# A nanobody on the strand and helix of a DUF3219 domain

## The surface being covered

Start with the target's side. The nanobody covers a patch built from two neighbouring elements. One is a strand, I67 to T72, which runs on into a loop holding D73, T74 and N76. The other is a helix that offers Y40, A44, L47 and Y48, with M50 just beyond it. The patch is mostly greasy and aromatic, edged with small polar groups, and the strand also has backbone free to hydrogen-bond.

The target is a DUF3219 domain-containing protein from Planococcus, and the sequence may be one domain of it: MSEIIQLNGRRIETDQLELRSLADGRRQISCDFKVTSDAYHDIAVLLYEMNFRVALPAKDQEFDAVISNYFTDTTNLYKGNEVADYHLELTELAST

The binder is a nanobody, a single antibody domain that reaches its target through three loops, CDR1 to CDR3: QVQLVESVGGLVQPGDSLRLSCAASGPTDGIETWAWFRQVPGKEREFVSHINLLGQTLYADSVEGRFTISRDSAKRTVYLQMNTLAPEDTAAYYCAASRRAFYGNVDESMFDSWGQGTLVTVSS

Predicted structure:
């Protein structure tokens, strides 16, 4: 099912978004999304930021998080006219 | 076929430094992430460090602060600077490359190409 995640206001349409609580109470997000060759640069800039104000409008959740894990498939987006699958995991930043 | 060739390792004393290099050849244009792994005889191969095209780096806890991964795109070479070496660092060191971009948890199956390994021995 698709769901929107917002990372510093940037809207990304995702698949298989899960929100869960870790043992220490921090929230963790896992999601998948597609990236086109045209969007590759913008997504690379976003991933470089590492830290985000995350919003999940469908779940009424908003919090600060850091990328804890991501990976892509092997599609070479530099070739143009390609679409790659990205997996992203975000972990809520510990307060204080 | 991407080929990865590690530099010659060596025998060093505790506290010494050693720099390993890994030169890539062949169709390297699709490589997104590079890593170093190591294997002590009789144990599972373990992650040491990775670096991706964005310059994001990650280190195993056992080497953080002592080892540094870096990359020279013009030479298609990845380096591992190993400082403050200890006998526990004795292992075969492997360079690996992946067409996947990633950061964080490392699975060996994510890597498409592997070097043959180079032995680093830190005397006890």
């Amino acid at each position: 099912m698709s769901e929107i995640i917002q990372l510093n206001g940037r809207r990304i349409e995702t698949d298989q978004l899960e929100l869960r609580s870790l043992a220490d109470g921090r929230r963790q997000i896992s999601c998948d999304f597609k990236v086109t060759s045209d969007a590759y640069h913008d997504i690379a800039v976003l991933l470089y930021e590492m830290n985000f104000r995350v919003a999940l409008p469908a779940k009424d959740q908003e919090f600060d998080a850091v990328i804890s894990n991501y990976f892509t498939d092997t599609t070479n987006l530099y070739k143009g006219n390609e679409v790659a699958d990205y997996h992203l995991e975000l972990t809520e930043l510990a307060s204080t | 076929q991407v080929q990865l060739v590690e530099s010659v390792g060596g025998l060093v004393q505790p506290g010494d430094s050693l720099r390993l290099s890994c030169a890539a050849s062949g169709p390297t244009d699709g490589i997104e992430t590079w890593a170093w792994f190591r294997q002590v005889p009789g144990k599972e191969r373990e992650f040491v460090s990775h670096i991706n095209l964005l310059g994001q780096t990650l280190y195993a806890d056992s080497v953080e602060g002592r080892f540094t991964i870096s990359r020279d795109s013009a030479k298609r070479t990845v380096y591992l600077q190993m400082n403050t070496l200890a006998p526990e660092d004795t292992a075969a060191y492997y360079c690996a490359a992946s067409r996947r971009a990633f950061y964080g948890n490392v699975d060996e199956s994510m890597f498409d190409s592997w070097g043959q390994g180079t032995l680093v021995t830190v005397s006890s």

Residues are numbered straight along each chain, not by an antibody scheme. Every structure and every outcome here comes from computation; nothing has been measured at the bench.

In the starting model, CDR3 lies along the strand. The binder's A101 and Y103 pair backbone to backbone with the target's T72 and Y70, while F102 and M110 cover F71. CDR2 sits nearer the helix, with N52 and Q56 hydrogen-bonding to Y70. This design is the first parent. A mutant that ranks above the parent replaces it; otherwise the parent stays.

## The centre of the strand

Begin in the middle of CDR3, with the edit Y103H. In the parent, Y103 packs against the target's M50 and Y70, and its backbone pairs with that of Y70. The mutant is expected to be a much weaker binder, so the parent stays. The model no longer settles on a placement it trusts, which leaves no new contacts to read. Histidine is smaller and more polar than tyrosine, and probably covers this greasy spot less well.

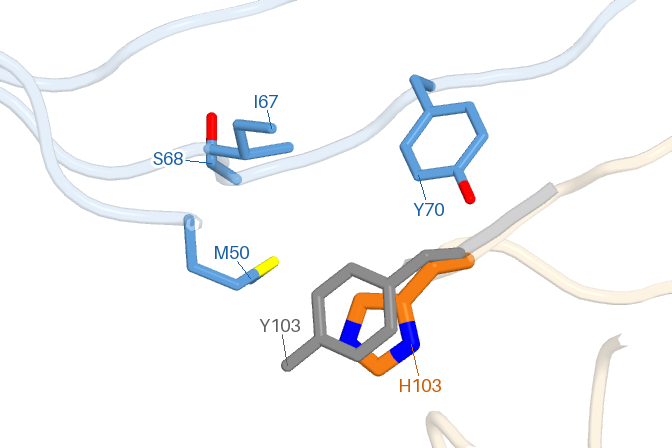
Close-up of the edit Y103H, with the old side chain in gray, the new one in orange and the target's M50, I67, S68 and Y70 in blue. The close-ups each come from a single predicted structure, whose polar contacts are dashed; the text counts only contacts that most of the models share.

Now cross to CDR2 for Q56I. The side chain of Q56 hydrogen-bonds to the backbone of the target's L47 and to Y70, and it also packs on Y70. By the score this mutant is far inferior, and the parent is kept. Again there is no dependable pose. Isoleucine is of similar bulk but cannot hydrogen-bond through its side chain, so the likely loss is the polar half of what Q56 does.

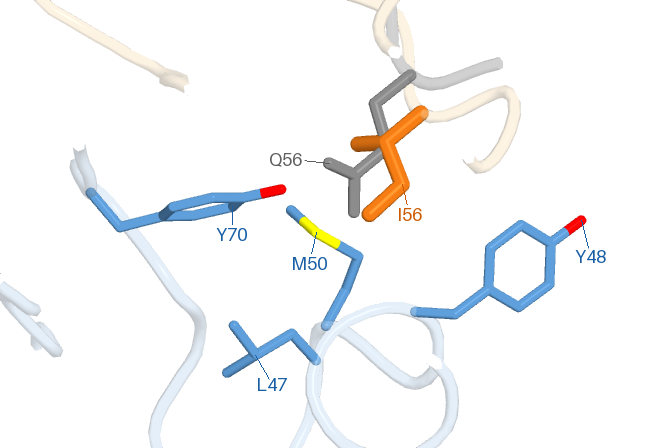
Close-up of the edit Q56I, with the target's L47, Y48, M50 and Y70.

Back at position 103, the next mutant carries Y103T. The tyrosine being replaced is the same one, packed on M50 and Y70 of the target. The outcome is another large drop: the mutant is predicted to bind much more weakly, and the parent does not change. The interface cannot be modelled with confidence here either. Threonine is small and has no ring, so it probably leaves much of the tyrosine's contact area empty. Histidine and threonine differ a good deal, yet both fall short of the full tyrosine.

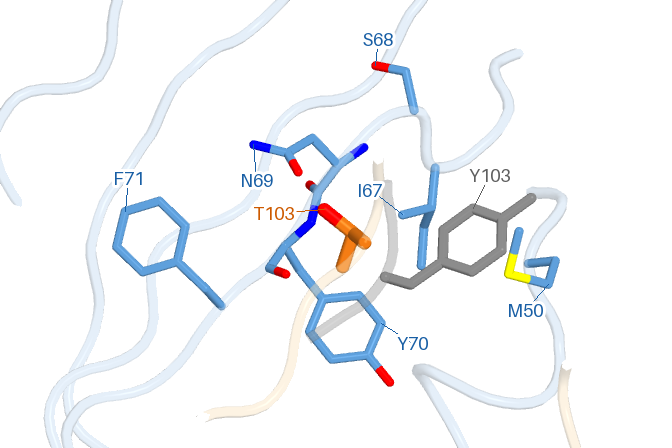
Close-up of the edit Y103T, the mutant laid onto the parent's pose, with the target's M50, I67, S68, N69, Y70 and F71.

One step back along the loop sits F102, which packs on the target's F71. The edit is F102Y, which adds a single hydroxyl to the ring. The mutant comes out level with the parent by the score, and the parent stays. Y102 still packs on F71, although L54 in CDR2 no longer packs on L47 and Y48. A likely reading is that the large aromatic ring does the work here, and the extra hydroxyl is tolerated without paying for itself.

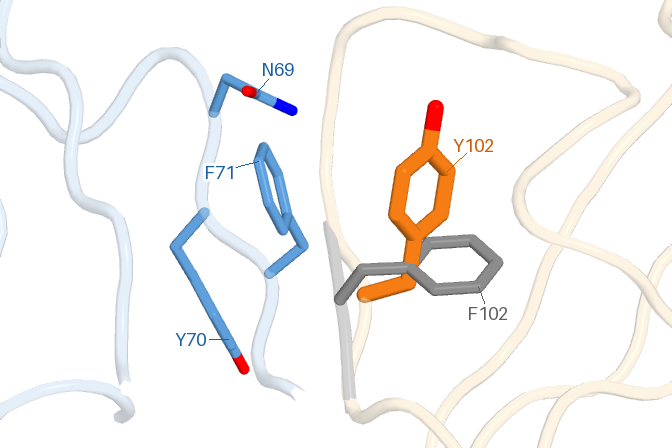
Close-up of the edit F102Y, with the target's N69, Y70 and F71.

Next comes A101F. A101 is a tiny side chain whose contribution is all backbone: it pairs with the backbone of the target's T72 and also hydrogen-bonds to T72 itself. What might a large ring do here? The mutant is inferior by the score, and the parent is retained. F101 keeps both backbone bonds and adds packing on L47, Y70 and T72. Meanwhile R100 loses its hydrogen bond to the backbone of T72 and its packing on T74, and N105 loses its hydrogen bond to N69. The ring's bulk probably disturbs its neighbours more than its own contacts repay.

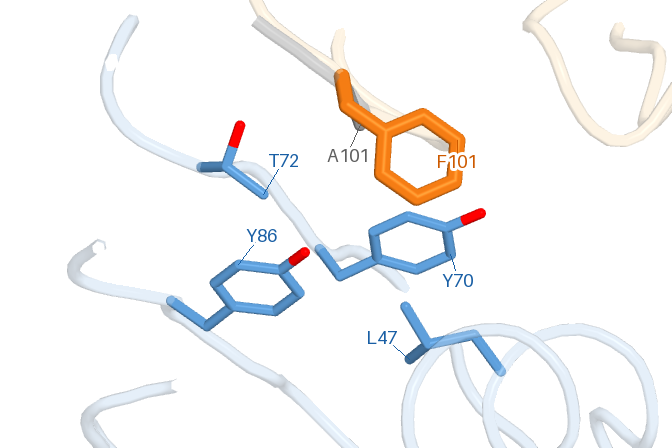
Close-up of the edit A101F, with the target's L47, Y70, T72 and Y86.

## CDR2 beside the helix, and a glycine in CDR3

In CDR2, L53 does little in the parent beyond grazing the target's Y78. The edit is L53Y. This mutant is expected to be a stronger binder, and it becomes the new parent. Y53 now packs on Y40, on the target's helix. An aromatic side chain is larger than leucine and suits a tyrosine neighbour, which probably turns an idle position into a working one.

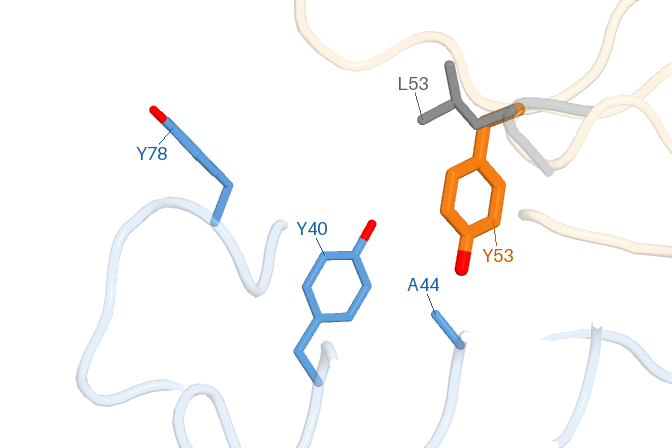
Close-up of the edit L53Y, with the target's Y40, A44 and Y78.

Stay in CDR2 for N52Q. N52 hydrogen-bonds to the target's Y70, the same tyrosine that Q56 holds. Glutamine carries the same amide group on a side chain one carbon longer, so this is about as gentle as an edit gets. Even so, the mutant is far inferior by the score, and the parent with Y53 stays. No reliable pose comes back. Since the chemistry is unchanged, the extra length is the natural suspect, though the model offers no contacts to confirm it.

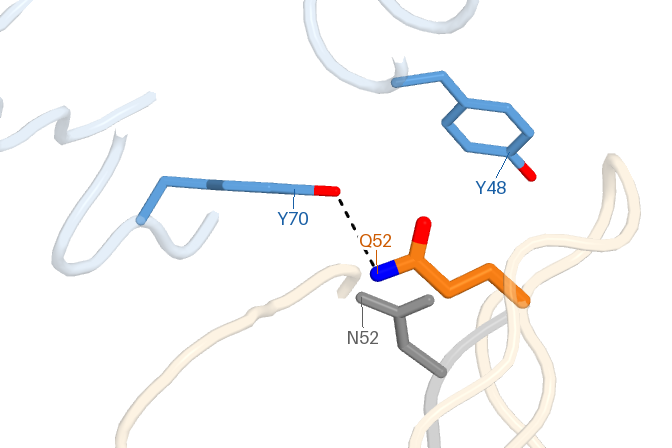
Close-up of the edit N52Q, with the target's Y48 and Y70.

The next edit, G104S, falls in CDR3 between Y103 and N105. G104 has no side chain and only brushes the target's S68 and N69. The mutant is predicted to be a much weaker binder, and the parent is unchanged. Here too the placement is lost. Serine is small, but it is still larger than glycine, so the likeliest explanation is that there is little room between the loop and the strand.

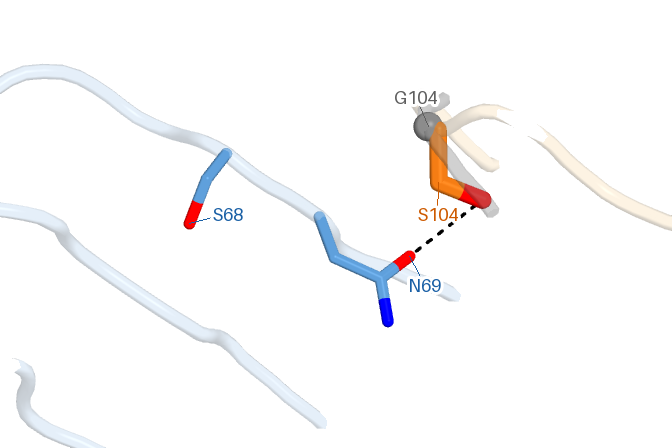
Close-up of the edit G104S, with the target's S68 and N69.

## Around Y40, Y70 and the helix

CDR1 now enters the story with E32K, which swaps a negative charge for a positive one. In the parent, E32 comes near the target's Y40 without making much of it. The mutant is superior by the score, and K32 joins Y53 in the new parent. The lysine hydrogen-bonds to Y40. A long side chain that can reach the tyrosine is probably part of the gain; whether the change of charge also helps, this mutant cannot say.

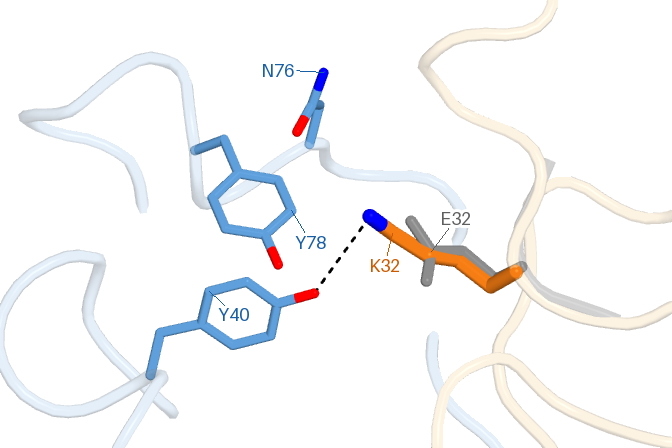
Close-up of the edit E32K, with the target's Y40, N76 and Y78.

If lysine's hydrogen bond to Y40 is useful, would arginine be more so? The edit is K32R, which keeps the positive charge. The mutant ranks on a par with the parent, and K32 stays. On paper R32 does more: it hydrogen-bonds to both Y40 and N76 of the target and packs on Y78. Those additions bring no predicted gain, and the contacts do not explain why. What the two residues share is a long, positive side chain that reaches Y40.

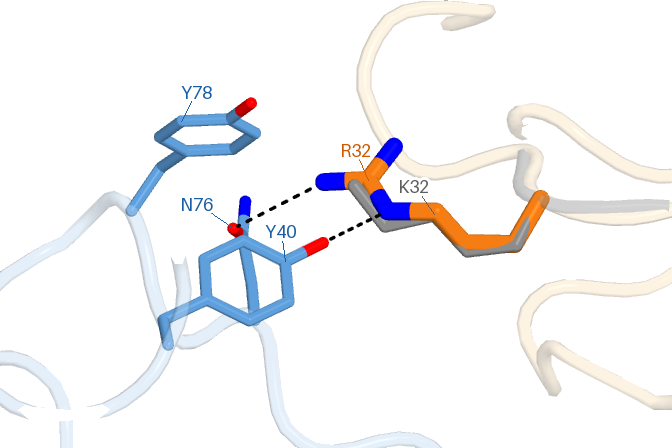
Close-up of the edit K32R, with the target's Y40, N76 and Y78.

Position 101 returns with A101L, a greasy side chain between alanine and phenylalanine in size. A101 is still making its two backbone bonds to the target's T72. By the score the mutant is neither better nor worse, so the alanine is kept. L101 holds both backbone bonds and adds packing on Y70, while K32 loses its hydrogen bond to Y40. The gain and the loss may simply cancel. Set beside the phenylalanine, this suggests that moderate bulk is tolerated here.

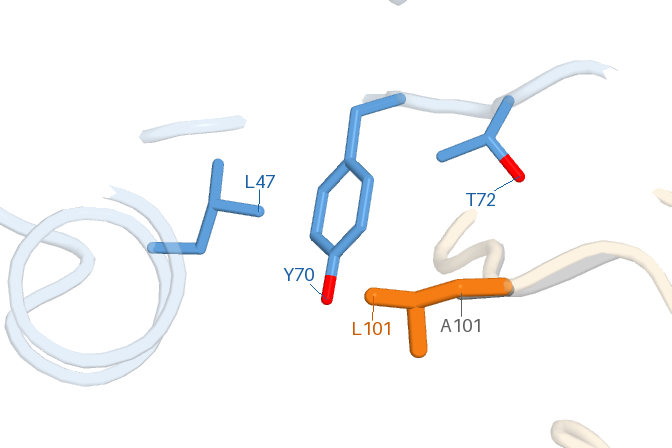
Close-up of the edit A101L, with the target's L47, Y70 and T72.

Now L54V, in CDR2. In the current parent, L54 packs on A44 of the target's helix. The mutant is expected to be a weaker binder, and the parent stays. The contacts do not obviously account for that: V54 still packs on A44 and adds Y48, and Y53 picks up A44 as well, while the only listed loss is N105 packing on N69. Valine is smaller than leucine, so it may fill the space less fully, but that is a tentative reading.

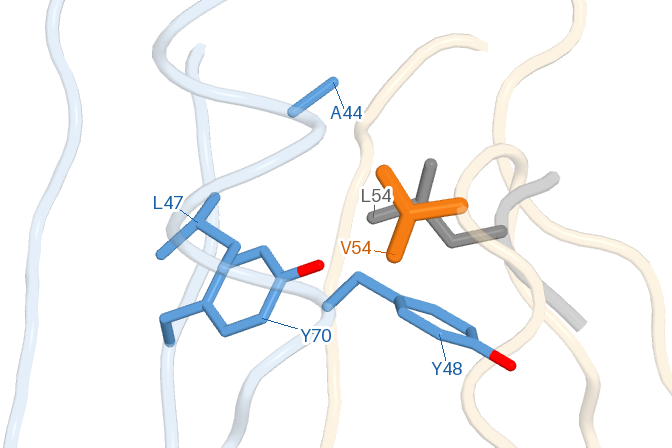
Close-up of the edit L54V, with the target's A44, L47, Y48 and Y70.

In CDR1 again, the edit is K32Y. K32 holds its hydrogen bond to the target's Y40, and tyrosine offers an aromatic ring with no positive charge. The mutant is inferior by the score, and K32 remains in the parent. Y32 hydrogen-bonds to N76 instead, and the bond to Y40 is gone. Arginine kept that bond and held level, so reaching Y40 with a long, charged side chain is probably what counts.

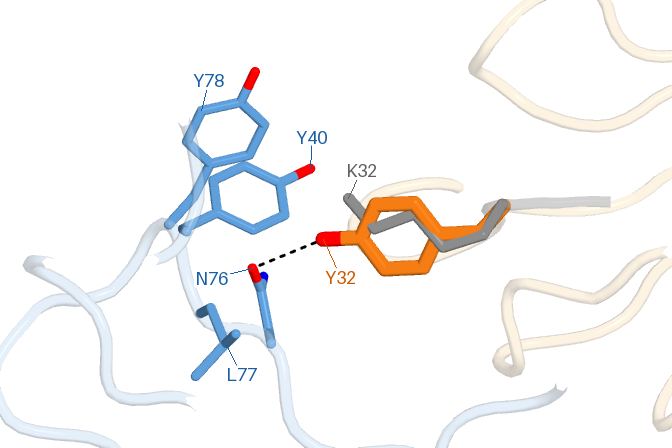
Close-up of the edit K32Y, with the target's Y40, N76, L77 and Y78.

## CDR3 over F71 and T74

F102 still packs on the target's F71, and the edit is now F102S. This mutant is predicted to bind far more weakly, and the parent keeps its phenylalanine. No pose can be trusted. Serine is small and polar, and it probably leaves F71 uncovered, where the larger tyrosine did not.

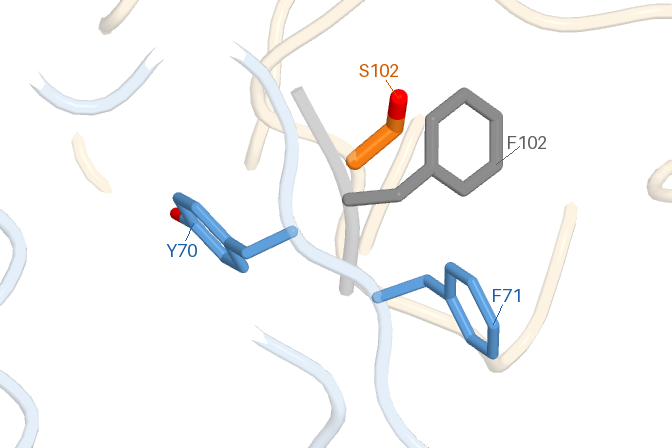
Close-up of the edit F102S, the mutant laid onto the parent's pose, with the target's Y70 and F71.

At the end of the strand, R99 packs on the target's T74. The edit is R99T. The mutant is expected to be a weaker binder, and the parent stands. T99 makes only slight contact with D73 and T74. Y103 gains packing on S68, but R100 no longer packs on T72, and N105 loses both its hydrogen bond to N69 and its packing there. Threonine is probably too short to cover T74.

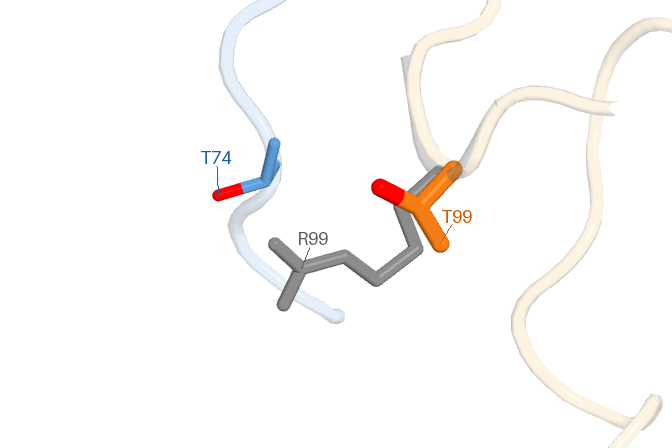
Close-up of the edit R99T, with the target's T74.

Position 102 comes round once more, with F102M. The ring on F71 gives way to a side chain that is also long and greasy but not aromatic. The mutant is superior by the score, and M102 joins Y53 and K32 in the new parent. M102 still packs on F71. Elsewhere Y103 gains S68, and N105 stops packing on N69. These contacts scarcely explain the gain; methionine's flexibility may let it fit against F71 a little better.

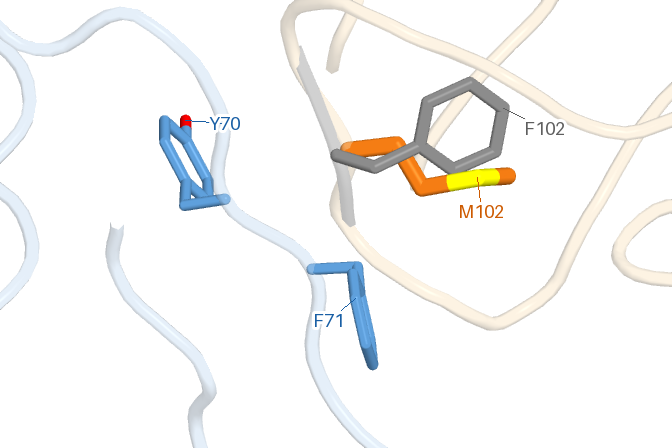
Close-up of the edit F102M, with the target's Y70 and F71.

Then R99F. R99 packs on the target's T74, and phenylalanine is also large but uncharged. The mutant matches the parent by the score, so R99 is kept. F99 packs on T74 just as the arginine does. With threonine falling short here, size seems to matter more than charge.

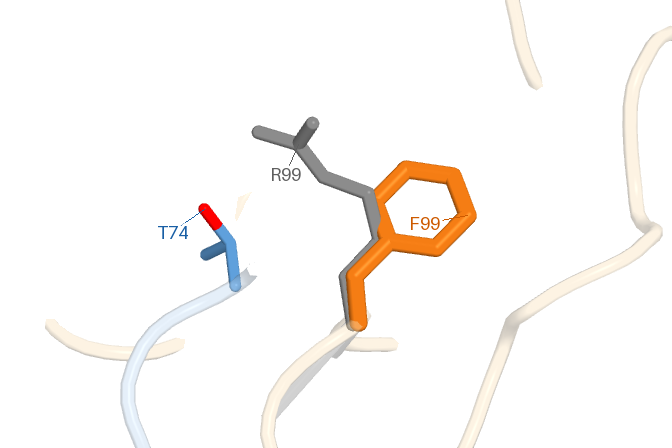
Close-up of the edit R99F, with the target's T74.

## The design that comes out on top

The best design is the last parent, the starting nanobody carrying E32K/L53Y/F102M. It ranks far above the start, and its predicted interface is a confident one: QVQLVESVGGLVQPGDSLRLSCAASGPTDGIKTWAWFRQVPGKEREFVSHINYLGQTLYADSVEGRFTISRDSAKRTVYLQMNTLAPEDTAAYYCAASRRAMYGNVDESMFDSWGQGTLVTVSS

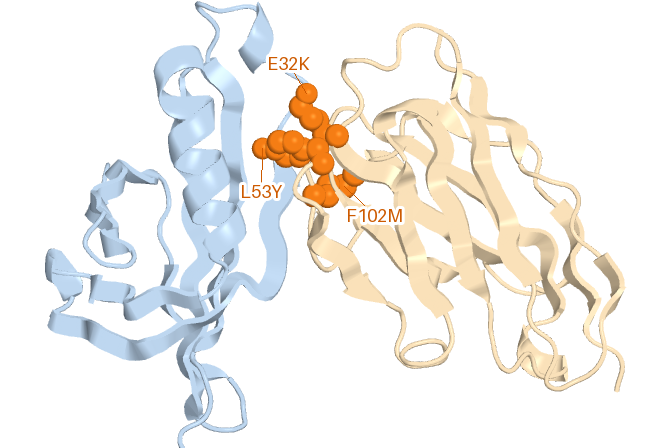
The whole final complex, with the target in pale blue, the binder in pale orange and the side chains that differ from the start as orange spheres.

## What this target wants from a binder

The predictions favor a CDR3 that lies along the strand, its backbone paired with T72 and Y70 of the target. Within that loop, position 103 calls for a full tyrosine over M50 and Y70; neither histidine nor threonine replaces it. Position 102 wants a large, mostly greasy side chain on F71. Methionine ranks best, phenylalanine and tyrosine are workable, and small, polar serine is one to avoid. Position 99 needs enough size to cover T74, with or without a charge. Position 101 does its work through its backbone, so alanine is enough, leucine is tolerated and phenylalanine is too much. Position 104 is best left as glycine, on the evidence of a single edit.

In CDR2, the predictions favor keeping N52 and Q56, whose hydrogen bonds meet at Y70. One extra carbon at 52, or a purely greasy side chain at 56, is costly. Tyrosine suits position 53, where it packs on Y40, and leucine is preferred to valine at 54, for reasons that stay unclear.

In CDR1, position 32 favors a long, positive side chain that reaches Y40, and lysine and arginine serve equally well. R100 and M110 also touch the strand, at T72 and F71, but neither is ever changed, so their importance remains an open question.